Antibody design against an HMA domain-containing protein

The starting design is an antibody Fv that sits across loops and a helix of its target, an HMA domain-containing protein from Eubacteriales. All structures are computed, and effects on binding are judged in silico from the modelled interface, with nothing measured.

Target sequence: MGCCGHSNKDHSIVNTLNPQDGIVLKIEGMNCGHCKSSVEKALLKVPGVKQAEVDLAQKQAVVIGAVDRSILVKAVDEAGYRIINLP

Starting design: VH: EVQLVQSGAEVKKPGSSVKVSCKASGYDITDGYMHWVRQAPGQGLEWIGYINPEYDLKKYAQKFQGRVTLTSDKSTSTAYMELSSLRSEDTAVYYCAREGDGGIGMAVWGQGTTVTVSS VL: DIQMTQSPSSLSASVGDRVTITCRASEHIDDELSWYQQKPGKVPKLLIYNADSLEEGVPSRFSGSGSGTDFTLTISSLQPEDVATYYCQHNGSVPFTFGQGTRLEIK

Predicted complex (target, then binder):
Amino acid sequence: MGCCGHSNKDHSIVNTLNPQDGIVLKIEGMNCGHCKSSVEKALLKVPGVKQAEVDLAQKQAVVIGAVDRSILVKAVDEAGYRIINLP
Amino acid sequence: EVQLVQSGAEVKKPGSSVKVSCKASGYDITDGYMHWVRQAPGQGLEWIGYINPEYDLKKYAQKFQGRVTLTSDKSTSTAYMELSSLRSEDTAVYYCAREGDGGIGMAVWGQGTTVTVSS
Amino acid sequence: DIQMTQSPSSLSASVGDRVTITCRASEHIDDELSWYQQKPGKVPKLLIYNADSLEEGVPSRFSGSGSGTDFTLTISSLQPEDVATYYCQHNGSVPFTFGQGTRLEIK
Repeated sequence: MGCCGHSNKDHSIVNTLNPQDGIVLKIEGMNCGHCKSSVEKALLKVPGVKQAEVDLAQKQAVVIGAVDRSILVKAVDEAGYRIINLP
Repeated sequence: EVQLVQSGAEVKKPGSSVKVSCKASGYDITDGYMHWVRQAPGQGLEWIGYINPEYDLKKYAQKFQGRVTLTSDKSTSTAYMELSSLRSEDTAVYYCAREGDGGIGMAVWGQGTTVTVSS
Repeated sequence: DIQMTQSPSSLSASVGDRVTITCRASEHIDDELSWYQQKPGKVPKLLIYNADSLEEGVPSRFSGSGSGTDFTLTISSLQPEDVATYYCQHNGSVPFTFGQGTRLEIK
């Protein structure tokens, strides 16, 4: 068939997630044009993650879901990016 | 105040191993990244690898992959770098260095450990 | 692996001179670059992080600039105690490659 309509329930609204609402990951090495989507995709594959939003300017991701921080850190590492130690 | 105190100089034969220690004070050694860097006589700085014990992360420069092992021991607040199959070109000063919070680079350095590999 | 090329390899300058050292990355690294100073017989010391942020306790005559692939360390007025070798380093992704170093001497 030709053009497929898609229900776009996931708007991926960048910068709408408040860091206070979830797990905050500081990430270095996001220097490519696809880094935001690559990191978001890696985080969203983790069971228990409901939302993940990368802010390239803040070099961080906010993650909503019932998931351990350590699992998220490993997912980011496996995607080829580095977690920065937070204060 | 964060401080890193390294073990003393070592003289080793080719083919042997060396294990350099780096005792940390002023922070939880399992928290954040500890880097290892070496400097051969008259040469520049060479990054070896890092460890982040909290997340069980270790990365090594390709040149050292298979010969270097980084570990830490929280009970003694000590990080270790073990380098095996030593050769004369491994003669260098070896440094541990703690990455600063927020990823500001290697903010605190140990005093260095001279490793001499000679027959 | 990202290569870091420093220039010049060495230089001599007089006290009070403005000194400029450059560092080029083989790939775009945004601002993920640090500068280190190593005085003779001493351990390296962090000077600049994130390309242009001055580490606490570092004299204000030191400054960093650049982003992407081309970076500069500047000493606005050289002092005798600035005799050292200076290194840039990419610190955003593995491997954390250092430049070859720039040896600075006083005339």

Numbering is sequential along each chain, and antibody residues are labelled heavy or light. Target R82 forms a salt bridge with heavy E99, hydrogen-bonds to the backbone of light N91, and lies against heavy Y33, heavy Y50 and light F96. Further along that loop, heavy Y33 and G102 hydrogen-bond to the backbone at target I83 and N85, respectively. Heavy Y55 and L57 rest on the helix, where heavy K59 pairs with target D77. Light D31 and E32 both form salt bridges with target K59.

1. Heavy G103W with light I29K/E32R/N50R underperforms the start by a large margin in silico. The model cannot place this variant reliably, so only the old contacts offer clues. Light E32 hydrogen-bonds to target N31 and the G29 backbone besides pairing with target K59. Arginine would face that lysine with a like charge, while tryptophan may crowd heavy position 103, near target E28 and I84.

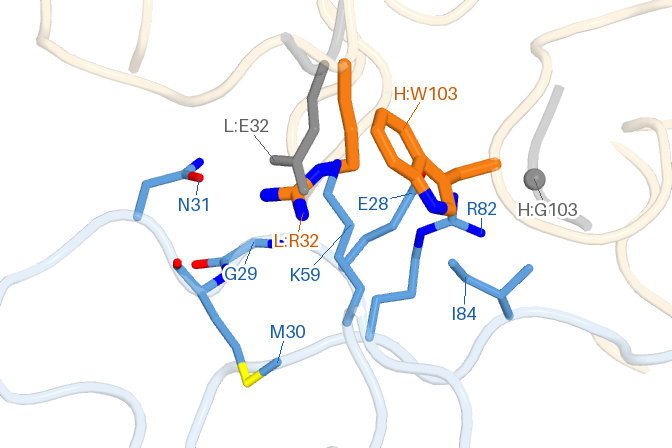
Light E32R and heavy G103W are laid onto the earlier pose near target E28, N31, K59 and I84, with old side chains gray, new ones orange and target residues blue. These views use one predicted model apiece and draw its polar contacts as dashes; the discussion ignores those that don't recur across predictions.

2. Heavy Y55R with light E32V comes out far behind in the prediction, and its position on the target is uncertain. Heavy Y55 covers target S70 and V73 and hydrogen-bonds to R69, which an arginine could repel. Valine at light 32 removes an unfavorable pairing with target E28, but it can make neither the salt bridge nor the side-chain hydrogen bonds.

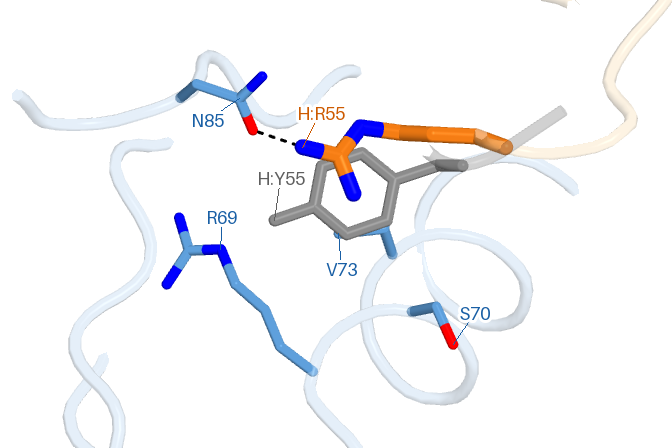
Heavy Y55R is shown with target R69, S70 and V73.

3. Heavy N52Y outperforms the start in silico and becomes the running best. The asparagine has no lasting contact, whereas the longer tyrosine lies against target N85 and hydrogen-bonds to it. Heavy D31 also gains a hydrogen bond to target N85, and light G92 gains one to the target G29 backbone. This lone change earns the credit, probably because a polar aromatic can both cover an amide and bond to it.

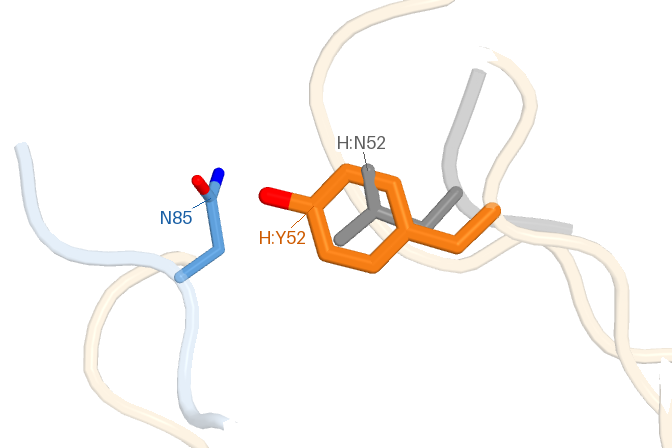
Heavy N52Y is shown with target N85.

4. Heavy G103I with light N91E is expected to be a much weaker binder than the running best. Light 91 loses its backbone hydrogen bond to target R82, and the glutamate hardly reaches the arginine despite their opposite charges. Heavy I103 only brushes target I84. Although heavy I104 now meets target E28, heavy D31, Y52 and D101 each lose a contact with target N85, suggesting a shifted fit.

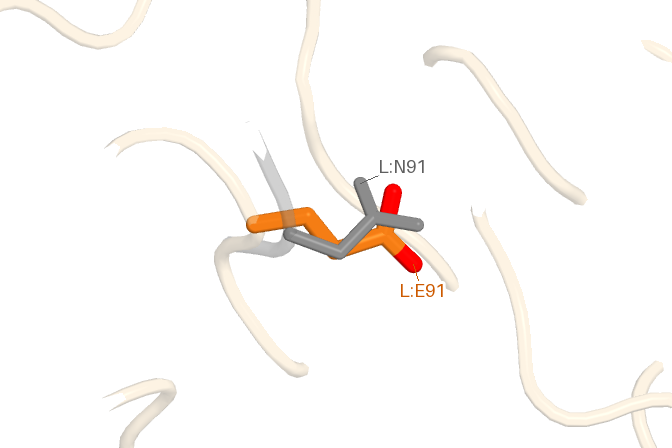
Light N91E is shown, with no target residue close enough to be drawn.

5. Heavy Y52T/L57R with light D30T/D31Q is a far poorer predicted binder, with no dependable bound structure. Threonine is probably too short to replace the tyrosine at target N85, and arginine replaces a leucine resting against target D77. In the running best, both light aspartates pair with target K59, and their neutral replacements cannot.

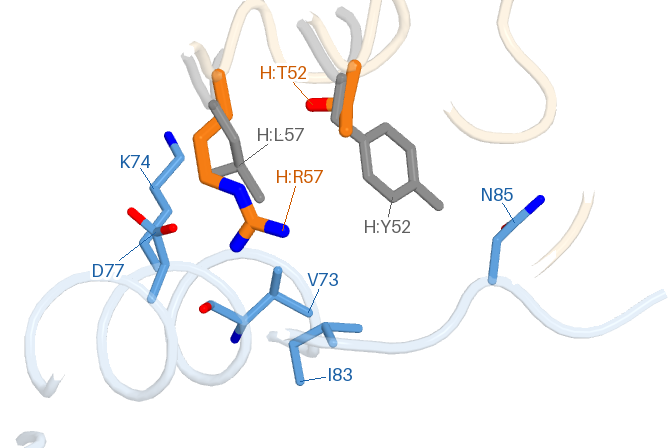
Heavy L57R and Y52T are laid onto the earlier pose near target V73, D77 and N85.

6. With heavy L57P/G103N, the design falls far behind in the prediction and finds no settled placement. Proline gives up the leucine's reach toward target D77 and constrains the backbone. Asparagine adds a side chain where glycine skims target E28, I84 and N85, and may restrict a loop that needs glycine's flexibility.

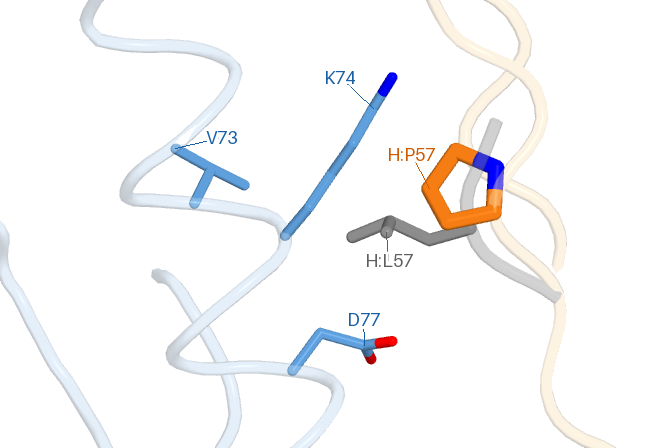
Heavy L57P is laid onto the earlier pose beside target V73, K74 and D77.

7. Heavy Y50W/Y55I/G102R with light G92E underperforms severely in silico, leaving the new contacts unknown. The tyrosines being replaced lie against target R82 and the helix at S70 and V73. Heavy G102 and light G92 bond backbone to backbone with target N85 and G29, respectively, and long charged side chains may obstruct such close approaches.

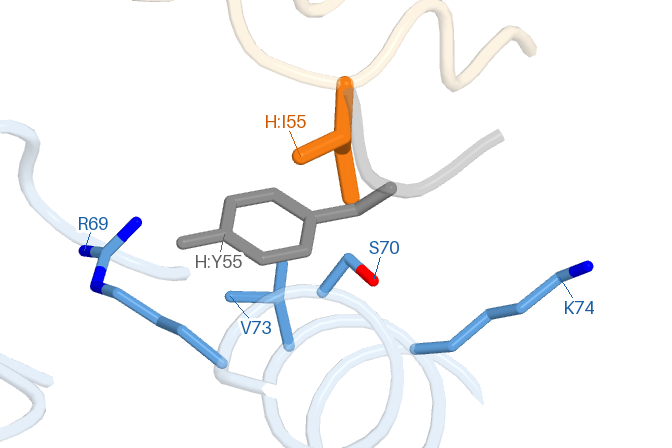
Heavy Y55I is shown with target R69, S70, V73 and K74.

8. A much weaker binder is expected from heavy Y33R with light D30I, for which no trustworthy complex emerges. Heavy Y33 lies against target R82 and I83, so arginine here would put positive charges side by side. Light D30I also removes a salt bridge to target K59, and the two effects cannot be separated.

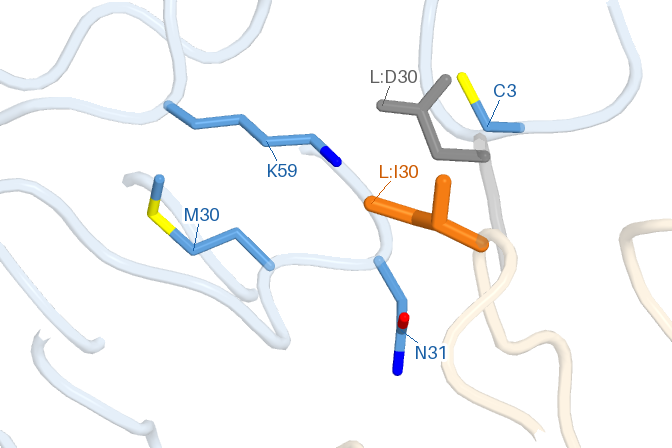
Light D30I is shown with target M30, N31 and K59.

9. Light S93N/F96L comes out ahead in the prediction, and both changes enter the running best. Serine only grazes target G29, whereas the longer asparagine hydrogen-bonds to the target G80 backbone. Leucine makes less contact with target R82 than phenylalanine does, and the backbone hydrogen bond of light G92 moves from target G29 to R82. The new polar contacts may explain the gain, but neither change is tested alone.

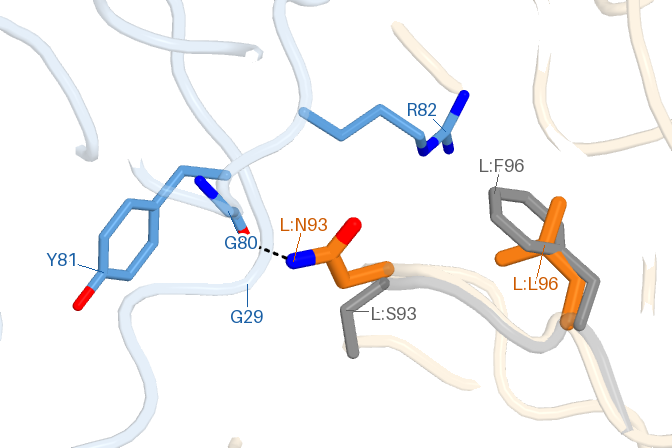
Light S93N and F96L are shown with target G29, G80 and R82.

10. Heavy G32E/Y33A/L57F/G102S gives a far poorer predicted binder, whose docking is unresolved. Alanine removes the ring beside target R82 and I83, and phenylalanine adds bulk against target D77. Both glycines sit by target N85, where side chains could disturb the local hydrogen bonds.

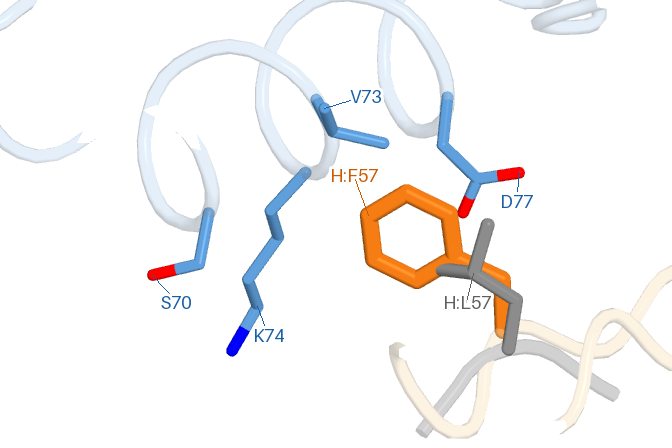
Heavy L57F is shown with target S70, V73, K74 and D77.

11. Heavy Y33F with light L96F underperforms the running best in silico. Heavy F33 still lies against target R82 and I83 but, lacking a hydroxyl, loses the hydrogen bond to the I83 backbone. Light F96 restores fuller contact with target R82. The lost bond may matter, or leucine may simply suit light 96 better.

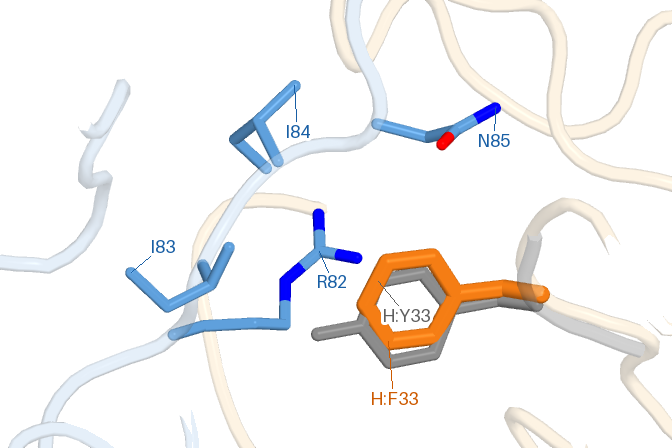
Heavy Y33F is shown with target R82, I83 and N85.

12. Heavy D31I/Y33S comes out about level in the prediction and is not kept. Isoleucine loses the hydrogen bond to target N85, and serine makes no sustained contact. Heavy Y52, however, now lies against target I83 and I84, while heavy D101 trades contact with target P87 for contact with N85. This rearrangement may compensate, so heavy Y33 appears replaceable in some settings.

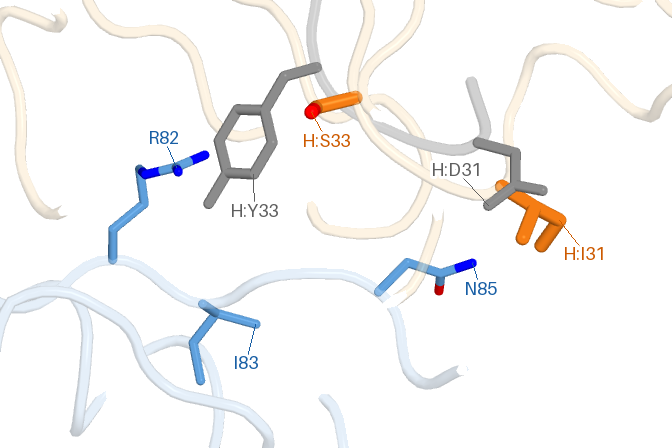
Heavy Y33S and D31I are shown with target R82, I83 and N85.

13. Heavy K58I with light N91T performs about the same in silico, so the running best stands. Heavy 58 stays out of the interface with either residue. Threonine at light 91 preserves the backbone hydrogen bond to target R82, which is lost in the glutamate design, although heavy Y33 slips off that arginine.

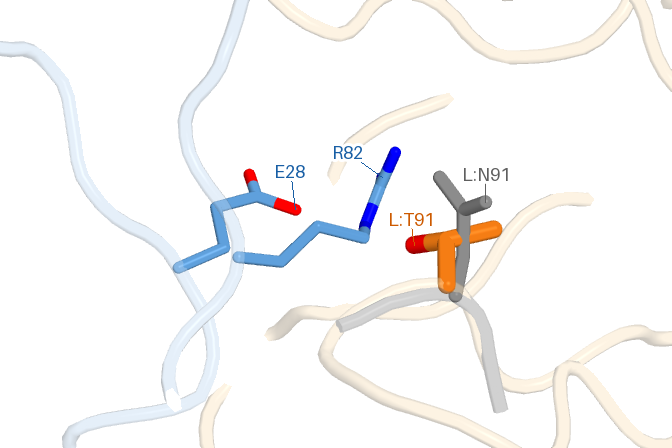
Light N91T is shown with target E28 and R82.

14. Heavy L57I/A107V with light D30S/N91T is expected to be a stronger binder and becomes the running best. Heavy I57 keeps the contact with target D77, light T91 keeps its bond to target R82, and heavy 107 remains outside the interface. Light S30 exchanges a salt bridge with target K59 for a hydrogen bond to target N31, so that salt bridge seems dispensable. Light N93 now bonds to the target G29 backbone, and light L96 settles against target R82 as heavy Y33 and light G92 lose contact with it. No single change can be credited.

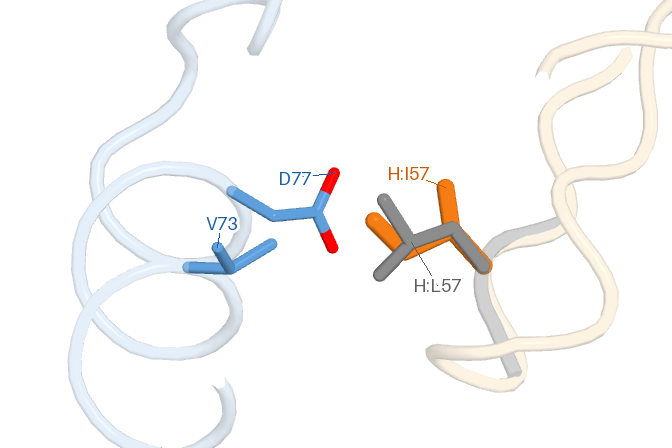
Heavy L57I is shown with target V73 and D77.

15. Heavy G32R/Y50R ends far behind in the prediction, without a credible bound arrangement. Heavy Y50 lies against target R82, so arginine would replace an aromatic partner with a like charge. Heavy G32R puts a long side chain where glycine just reaches target N85.

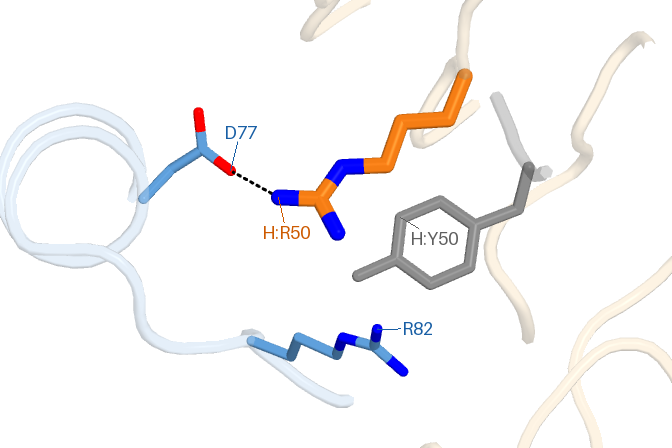
Heavy Y50R is shown with target D77 and R82.

Design 14 is the best overall, a far better predicted binder than the start, with a confidently modelled interface. It carries heavy N52Y/L57I/A107V and light D30S/N91T/S93N/F96L.

Final design: VH: EVQLVQSGAEVKKPGSSVKVSCKASGYDITDGYMHWVRQAPGQGLEWIGYIYPEYDIKKYAQKFQGRVTLTSDKSTSTAYMELSSLRSEDTAVYYCAREGDGGIGMVVWGQGTTVTVSS VL: DIQMTQSPSSLSASVGDRVTITCRASEHISDELSWYQQKPGKVPKLLIYNADSLEEGVPSRFSGSGSGTDFTLTISSLQPEDVATYYCQHTGNVPLTFGQGTRLEIK

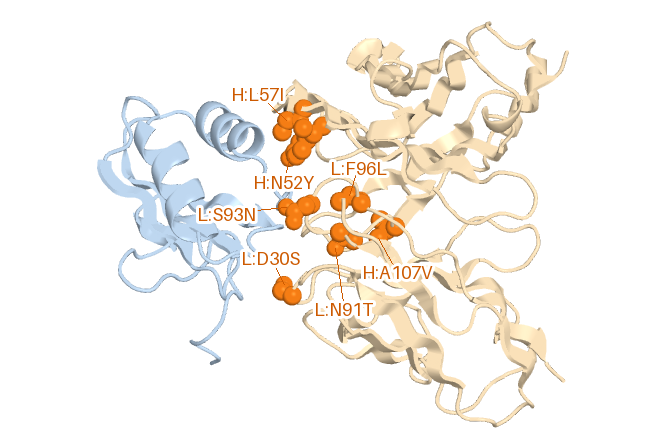
The final complex is shown with the target pale blue, the binder pale orange and side chains that differ from the start as orange spheres.

The predictions favor surrounding target R82 with an acid at heavy 99, tyrosine at heavy 50, leucine at light 96 and a compact polar residue at light 91. At target N85, they favor tyrosine at heavy 52, the only gain traced to a single change, supported by heavy D31, D101 and the G102 backbone. Heavy Y33 serves the target I83 backbone, though it is not indispensable. The helix suits tyrosine at heavy 55, leucine or isoleucine at heavy 57, and lysine at heavy 59. Target K59 suits acids at light 31 and 32, while small polar residues at light 30 and 93 reach target N31 and G29.

The predictions argue against positive charges facing target R82, R69 or K59, against losing light E32, and against replacing the glycines at heavy 32, 102 and 103. These warnings all come from combined changes, so each is an inference.